# Side-chain replacements in an antibody Fv against acyl carrier protein

The target was acyl carrier protein: MTTTPSQGGSQTAPTAQTAQGSPRELLETTLREIVPDASLDGVSGDADLRETFELDSLDFVELVERLGKRAGFRIEDDDADQLRTINTATAFLSRGMRRTG

The starting Fv was: VH: EVQLVQSGAEVKKPGSSVKVSCKASGGLSSNYYISWVRQAPGQGLEWMGGILLPLDLINYAQKFQGRVTITADESTSTAYMELSSLRSEDTAVYYCARAPSRHVSSDTTPHSWGQGTLVTVSS VL: NFMLTQPHSVSESPGKTVTISCTRSSGNIGYADVYWYQQRPGSAPTTVIYRNTNRPSGVPDRFSGSIDSSSNSASLTISGLKTEDEADYYCQSLRATSIHYVFGGGTKLTVL

Co-folded model of the target and the binder:
């Protein structure tokens, strides 16, 4: 029962600056601001986000605007297709966050 | 259904400010986008900006950036648009409009428009 | 940024059909919903089409909306024209990446 609080063997801990989480977590957190009970669990990575979560155009534009603010980079009109599915959106966010990170 | 009732007509001098109110009878606590649109005499509809409630996400048209301020008071169910440094070309009817989100409990009224507020800017 | 272009005016006789176009200058018309508003002289606008094709309660079924991806445009079609349809008609859409409305320039419909 005598556990020693010595240094752990953990070696891959992210920095304290990972409060934003992964691109997938960012997407899900932001989506829940619009659809409070939304979950990406069990949703195909290729499923259309608008259809899956029944987002109208105003909902989707709000999602994109919030994603850009959270991720810290500007999302342009020409990028809209890249936000259609979980797979394309997370890849897009990952690339954009690396450029500004 | 949500009715939008705006404040009355105003006559203003150049260089002054005007603040137009827009009261929503169904409240402002749902996810609504309240936009402000103006129409000069004989002209088309011109978007000025808007506010998404309750999160206070605010966007302004570039033309009005720096002169327009959009706010809301959820306790009184009232949105406001204030335009400063008025010029004669700001003479127009100012409308508020509501765009319901899909996640409102009733989606039978996709947009509601206020009755309009005439603002006349004259020297 | 983009513009929505409408014809300045259209005219047609009672009982006939008119189509008012709304062409998006850049970006895909399908990226954001298109709305159509009717404005009679001296009155506030009212919504006649929302989310591309849907009619609010109380709008006659002779009003219809459509999207044409190949011409990057939306259309409002009014069949069985009545003199009461004489009004200004505006299309409106949004940017794909921010909540910014863009209105078309408006079309004056005259019913002869």
């Amino acid at each position: 029962m005598t556990t020693t609080p010595s240094q752990g063997g953990s070696q891959t801990a992210p920095t304290a600056q990972t409060a934003q989480g992964s691109p997938r977590e960012l997407l899900e957190t932001t989506l829940r601001e619009i659809v409070p009970d939304a979950s990406l669990d069990g949703v195909s990575g290729d499923a259309d986000l608008r259809e899956t979560f029944e987002l109208d155009s105003l909902d989707f534009v709000e999602l994109v605007e919030r994603l850009g603010k959270r991720a810290g980079f500007r999302i342009e009109d020409d990028d809209a297709d890249q936000l259609r599915t979980i797979n394309t959106a997370t890849a897009f966010l990952s690339r954009g966050m690396r450029r500004t990170g | 259904e949500v009715q939008l009732v705006q404040s009355g007509a105003e006559v203003k001098k150049p260089g002054s400010s005007v603040k137009v109110s827009c009261k929503a009878s169904g409240g402002l606590s749902s996810n609504y986008y309240i936009s402000w649109v103006r129409q000069a005499p004989g002209q088309g509809l011109e978007w000025m900006g808007g506010i998404l409630l309750p999160l206070d996400l605010i966007n302004y048209a570039q033309k009005f950036q720096g002169r327009v301020t959009i706010t809301a008071d959820e306790s009184t169910s009232t949105a406001y648009m204030e335009l400063s440094s008025l010029r004669s070309e700001d003479t127009a009817v100012y409308y508020c409009a509501r765009a319901p989100s899909r996640h409102v409990s009733s989606d039978t009224t996709p947009h509601s428009w206020g009755q309009g507020t005439l603002v006349t800017v004259s020297s | 940024n983009f513009m929505l272009t409408q014809p300045h005016s259209v005219s047609e006789s009672p009982g006939k059909t008119v189509t008012i176009s709304c062409t998006r200058s850049s970006g895909n018309i399908g990226y954001a919903d298109v709305y159509w508003y009717q404005q009679r002289p001296g009155s506030a606008p009212t919504t006649v089409i929302y989310r591309n094709t849907n009619r609010p309660s109380g709008v006659p079924d002779r009003f219809s909306g459509s999207i044409d991806s190949s011409s990057n445009s939306a259309s409002l079609t009014i069949s069985g024209l009545k003199t009461e349809d004489e009004a200004d008609y505006y299309c409106q859409s949004l940017r794909a990446t921010s909540i910014h409305y863009v209105f078309g320039g408006g079309t004056k419909l005259t019913v002869l």

The site was largely helical and strongly acidic. Hydrophobic L58, V61 and V64 lay among D59, E62, E65 and the basic R66, flanked by a loop carrying E54 and D56 and by a patch around D77 and D81. Binder residues are marked VH or VL, unmarked residues belong to the target, and numbering is sequential along each chain.

All structures and outcomes were computational predictions, with nothing measured experimentally. Each candidate was made from the template, the best design up to that point.

## Candidate 1

VL Y31H left predicted binding about the same. Histidine reproduced both the backbone hydrogen bond to R50 and the hydrogen bond to D81, but lost tyrosine's packing against A80 and D81. That packing apparently mattered little, and the template stood.

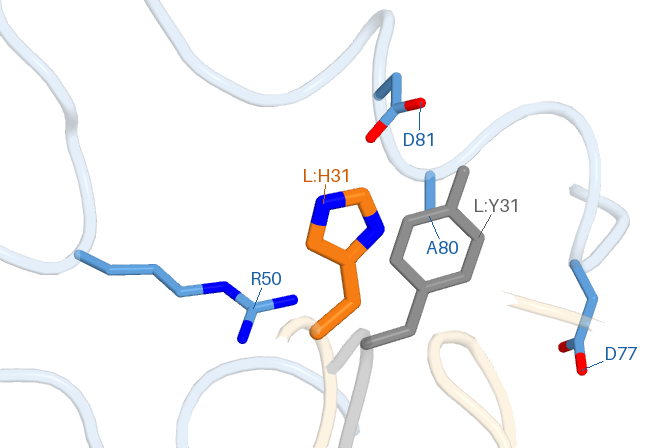
VL Y31H near R50, A80 and D81, with the old side chain gray, the new one orange and target residues blue. Throughout, dashed lines are the polar contacts of just the one model drawn; the text follows the consensus of the predictions, so the two can differ.

## Candidate 2

VH R102N was level with the template and was not adopted. Asparagine still hydrogen-bonded to the E54 backbone and lay against D56. It gave up packing on E54 while its backbone gained a bond to D59, perhaps an even exchange.

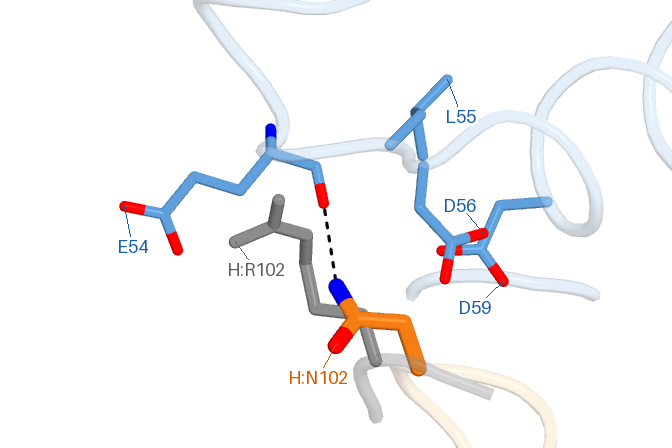
VH R102N beside E54, D56 and D59.

## Candidate 3

VH S101K produced a large predicted gain. Serine at this CDR-H3 position had only grazed D56, whereas lysine formed a salt bridge with E62. A long, positive side chain probably suited the acidic surface enough to outweigh the nearby R66 and the loss of hydrogen bonds elsewhere. This candidate became the template.

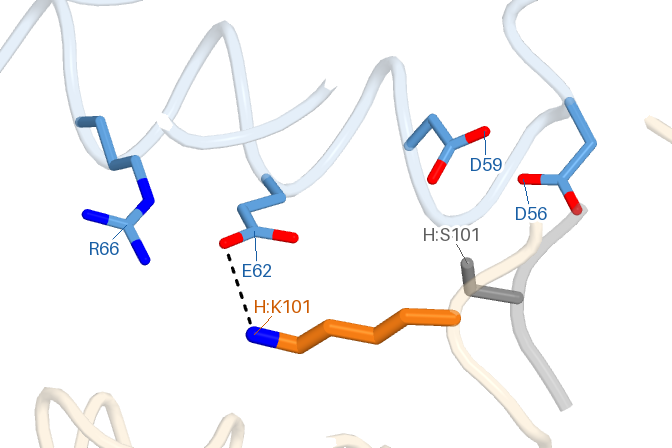
VH S101K among D56, D59, E62 and R66.

## Candidate 4

VL I99H made no appreciable difference by the score. Histidine preserved isoleucine's contact with V61 and added packing and hydrogen bonds to E65. The cost of stripping water from these polar groups may have cancelled their benefit, and isoleucine was retained.

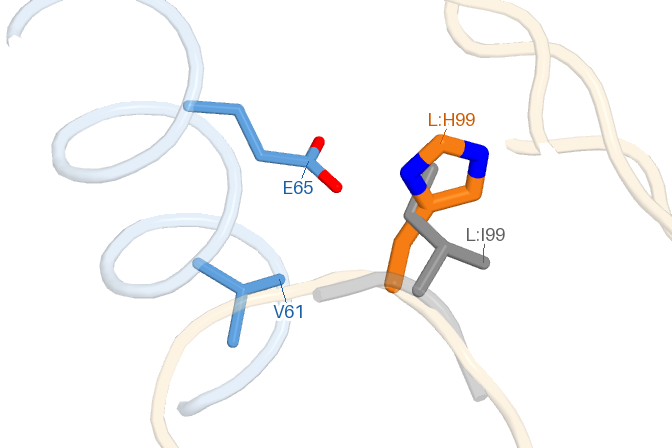
VL I99H with V61 and E65.

## Candidate 5

With VH Y33V, VH R102Y and VL S98M together, the modelled interface deteriorated sharply. Valine maintained the contact with L58, and methionine, like serine, scarcely reached the target. Tyrosine at VH 102 lost arginine's bond to the E54 backbone and its packing on E54 and D56. That loss was a plausible cause, since the tolerated asparagine had kept the bond, but the replacements were not separated.

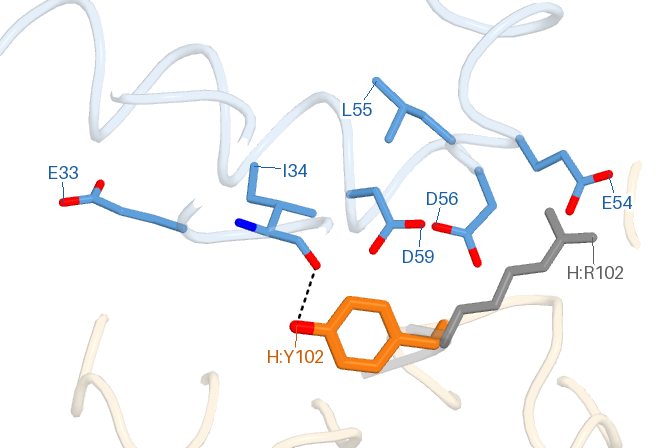
VH R102Y near E54, D56 and D59.

## Candidate 6

VL D33E was predicted to bind worse. The CDR-L1 aspartate had hydrogen-bonded to the backbone and side chain of S57, despite lying near the like-charged D56. Glutamate kept those bonds and also packed against D56, suggesting that a longer acid fitted poorly beside this acidic loop.

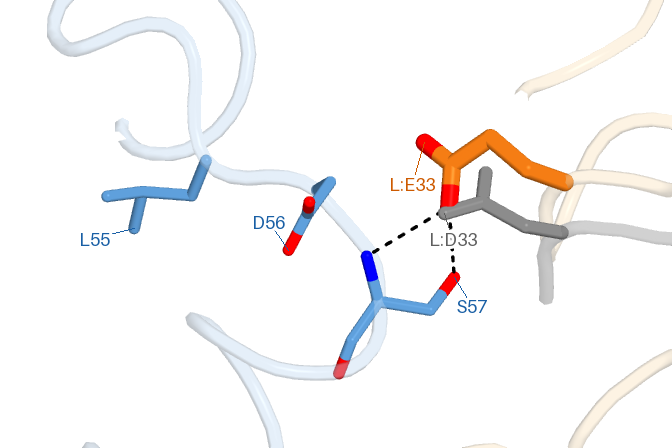
VL D33E beside L55, D56 and S57.

## Candidate 7

VL R51K was inferior by the score. In the template this CDR-L2 arginine only brushed D56, while lysine packed against it and formed a salt bridge. These seemingly favorable contacts did not explain the result.

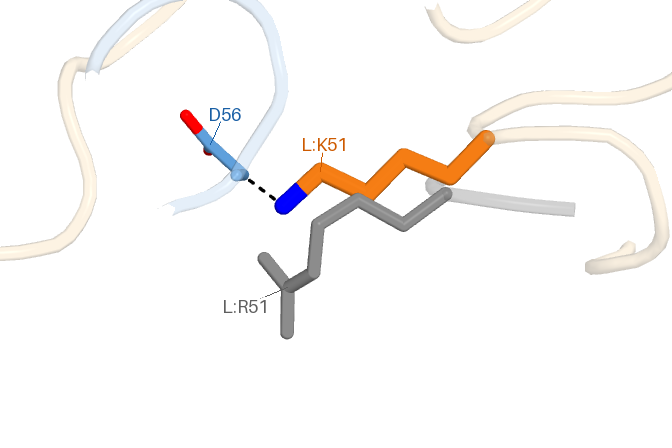
VL R51K with D56.

## Candidate 8

VL D33G gave a predicted loss. Glycine surrendered the hydrogen bonds and packing at S57, and VL L94 and VL T97 lost contacts with S57 and D77, respectively. Taken with the glutamate result, this suggested that aspartate was long enough to hold S57 without crowding D56.

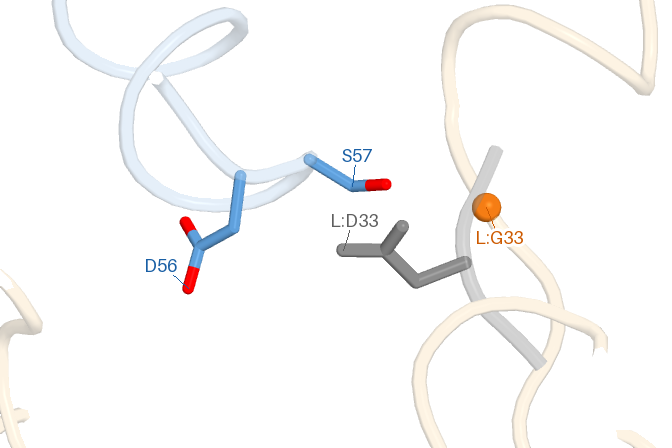
VL D33G next to D56 and S57.

## Candidate 9

VH L52F was predicted to bind about as well as the template. Phenylalanine kept this CDR-H2 position against E62 and also reached L58. The added hydrophobic contact brought no evident advantage, so leucine stayed.

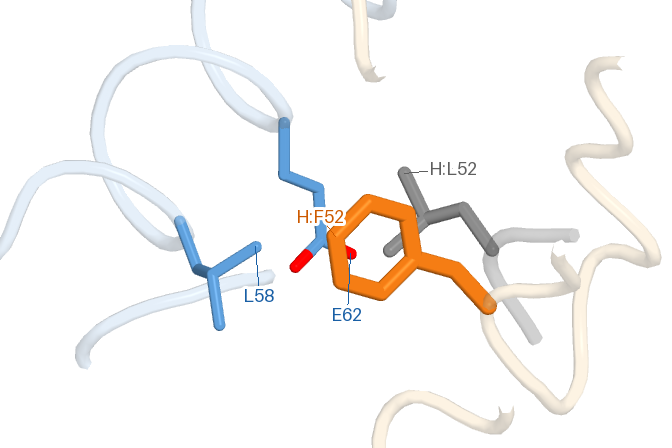
VH L52F with L58 and E62.

## Candidate 10

VL R51T brought neither a predicted gain nor a loss, and was not carried forward. Arginine's marginal contact with D56 gave way to a threonine with no persistent partner. As lysine had not helped either, a positive charge here appeared dispensable.

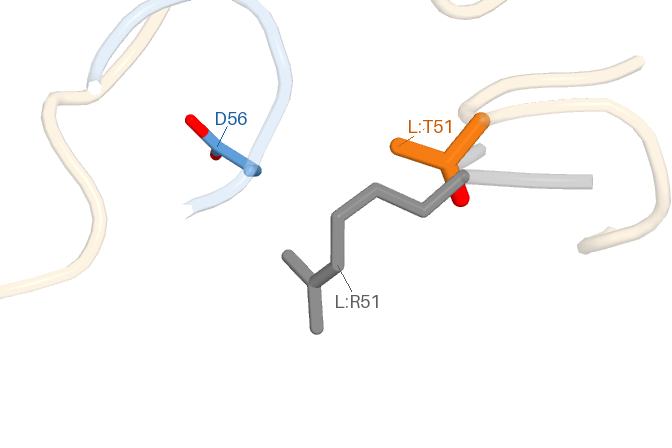
VL R51T and the target's D56.

## Candidate 11

The combination of VH L55Q, VL A96V and VL I99K was far inferior by the score. In the template, VH L55 rested on R66, VL I99 rested on V61, and VL A96 lightly touched F60, V61, V64, D77 and A80. The new complex could not be modelled reliably. Crowding at VL 96 or a charge beside hydrophobic V61 might have contributed, but no single replacement could be blamed.

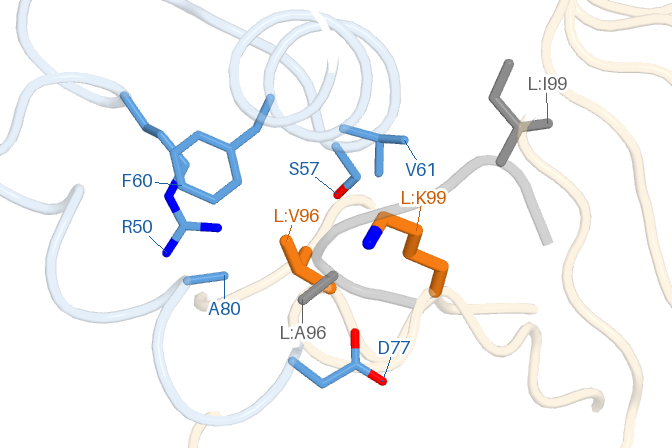
VL A96V and VL I99K with F60, V61, D77 and A80.

## Candidate 12

VL T97Y left predicted binding essentially unchanged. The CDR-L3 threonine had packed against V64, E76 and D77 and hydrogen-bonded to D77. Tyrosine instead lay against F60, A80 and D81 and bonded to D81. One set of contacts seemed to substitute for the other, and threonine was kept.

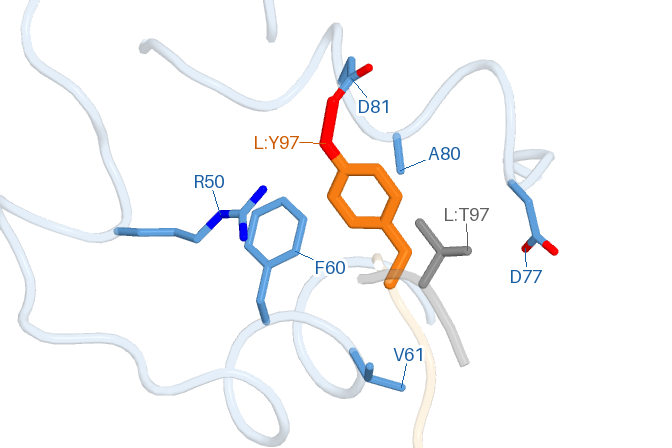
VL T97Y near F60, D77, A80 and D81, with the old binder superimposed on the new pose.

## Candidate 13

VH L55D, VH V104Y and VL T97M together gave a predicted loss. Aspartate abandoned leucine's packing on R66 and may have been repelled by neighboring target acids. Tyrosine extended valine's P36 contact to E33 and I34, while methionine reached A80 but lost threonine's side-chain hydrogen bonds to D77. The added packing apparently did not compensate, although the individual effects remained unresolved.

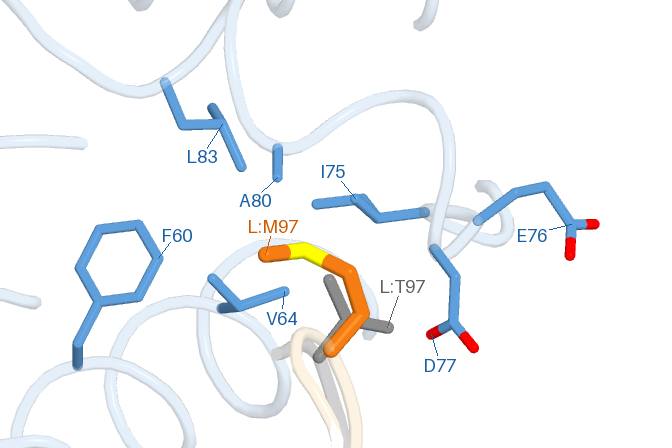
VL T97M among V64, E76, D77 and A80.

## Candidate 14

With VH Y33V, VH P54V and VH V104S, the modelled interface improved, and all three entered the template. VH V33 stayed against L58, VH V54 packed on E62 where proline had only skimmed R66, and VH S104 let go of P36. VH K101 also settled against L58, D59 and E62, which may have outweighed the lost bond from VH R102 to E54. No replacement could be credited alone, and VH Y33V had also appeared in the much poorer candidate 5.

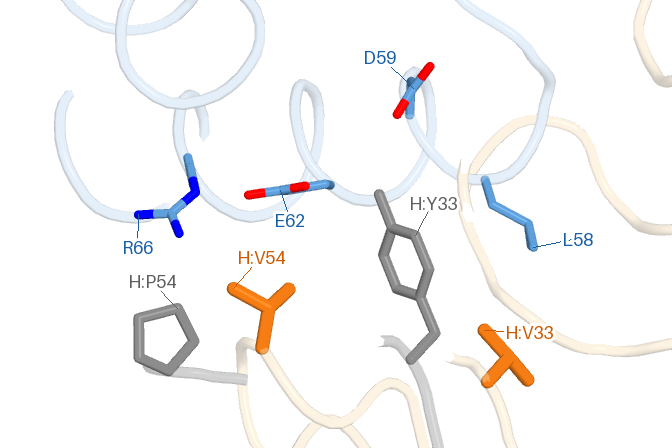
VH Y33V and VH P54V with L58, D59, E62 and R66.

## Candidate 15

The candidate carrying VH L52I, VL L94I and VL I99P was predicted to bind far worse. The isoleucines lost the leucines' packing on E62 and S57, respectively, and proline, like its predecessor, made only glancing contact. VH V54 and VH K101 also ceased to pack on E62. Branching near the backbone and proline's rigidity may have distorted the loops, though their shares could not be distinguished.

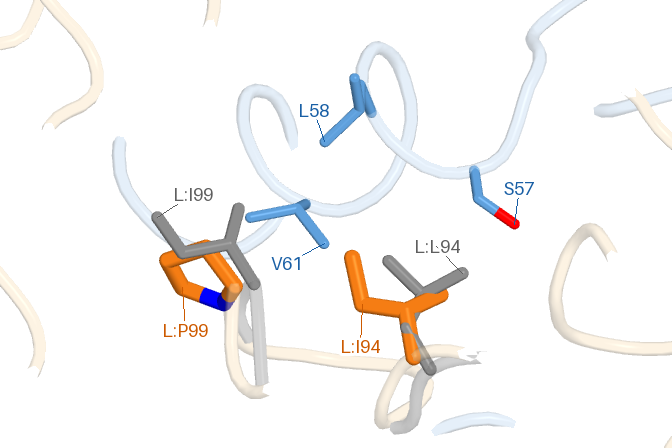
VL L94I and VL I99P near S57, L58 and V61.

## Candidate 16

VH P100V was superior by the score and was adopted. Proline and valine both made only marginal contact with D56 and L58, so direct contacts did not account for the result. Removing the proline ring may have let the adjoining CDR-H3 residues sit more favorably.

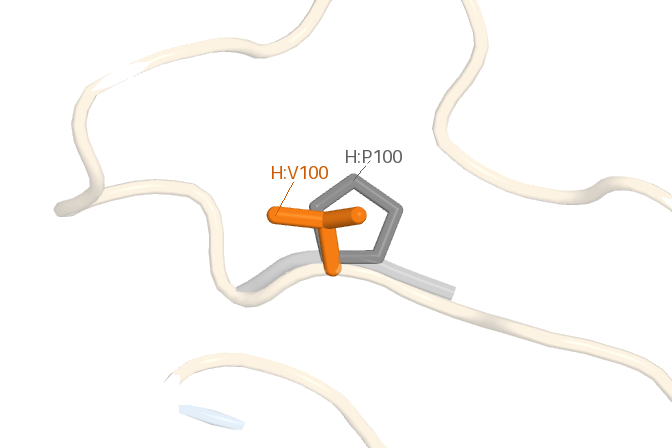
VH P100V, with no target residue close enough to be drawn.

## The resulting design and what the predictions favored

The best design was candidate 16, which was predicted to bind far better than the start: VH: EVQLVQSGAEVKKPGSSVKVSCKASGGLSSNYVISWVRQAPGQGLEWMGGILLVLDLINYAQKFQGRVTITADESTSTAYMELSSLRSEDTAVYYCARAVKRHSSSDTTPHSWGQGTLVTVSS VL: NFMLTQPHSVSESPGKTVTISCTRSSGNIGYADVYWYQQRPGSAPTTVIYRNTNRPSGVPDRFSGSIDSSSNSASLTISGLKTEDEADYYCQSLRATSIHYVFGGGTKLTVL

It carried Y33V, P54V, P100V, S101K and V104S, all in VH, and its interface was modelled with confidence.

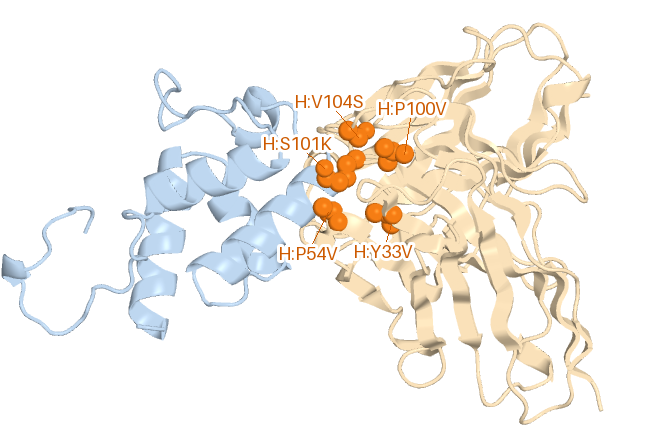
The final complex, with the target pale blue, the binder pale orange and side chains that differ from the start as orange spheres.

The predictions most clearly favored a long, positive side chain at VH 101, where lysine finally bridged D59 and E62 and lay along L58. Beside it they favored valine over proline at VH 100, and a residue able to bond to the E54 backbone, arginine or asparagine, at VH 102. VH H103, which was never varied, bonded to F53, E54 and D59. Aliphatic residues at VH 33, 54, 55 and 57 covered the helix from L58 to R66.

On the light chain, the predictions favored aspartate at VL 33 against S57, which VL L94 also contacted. VL T97 held D77, with tyrosine a comparable alternative. The single replacements to avoid were glutamate or glycine at VL 33 and lysine at VL 51. Combined replacements argued less certainly against tyrosine at VH 102, polar residues at VH 55, isoleucine at VH 52 or VL 94, and lysine or proline at VL 99. Additional contacts alone did not ensure a predicted gain.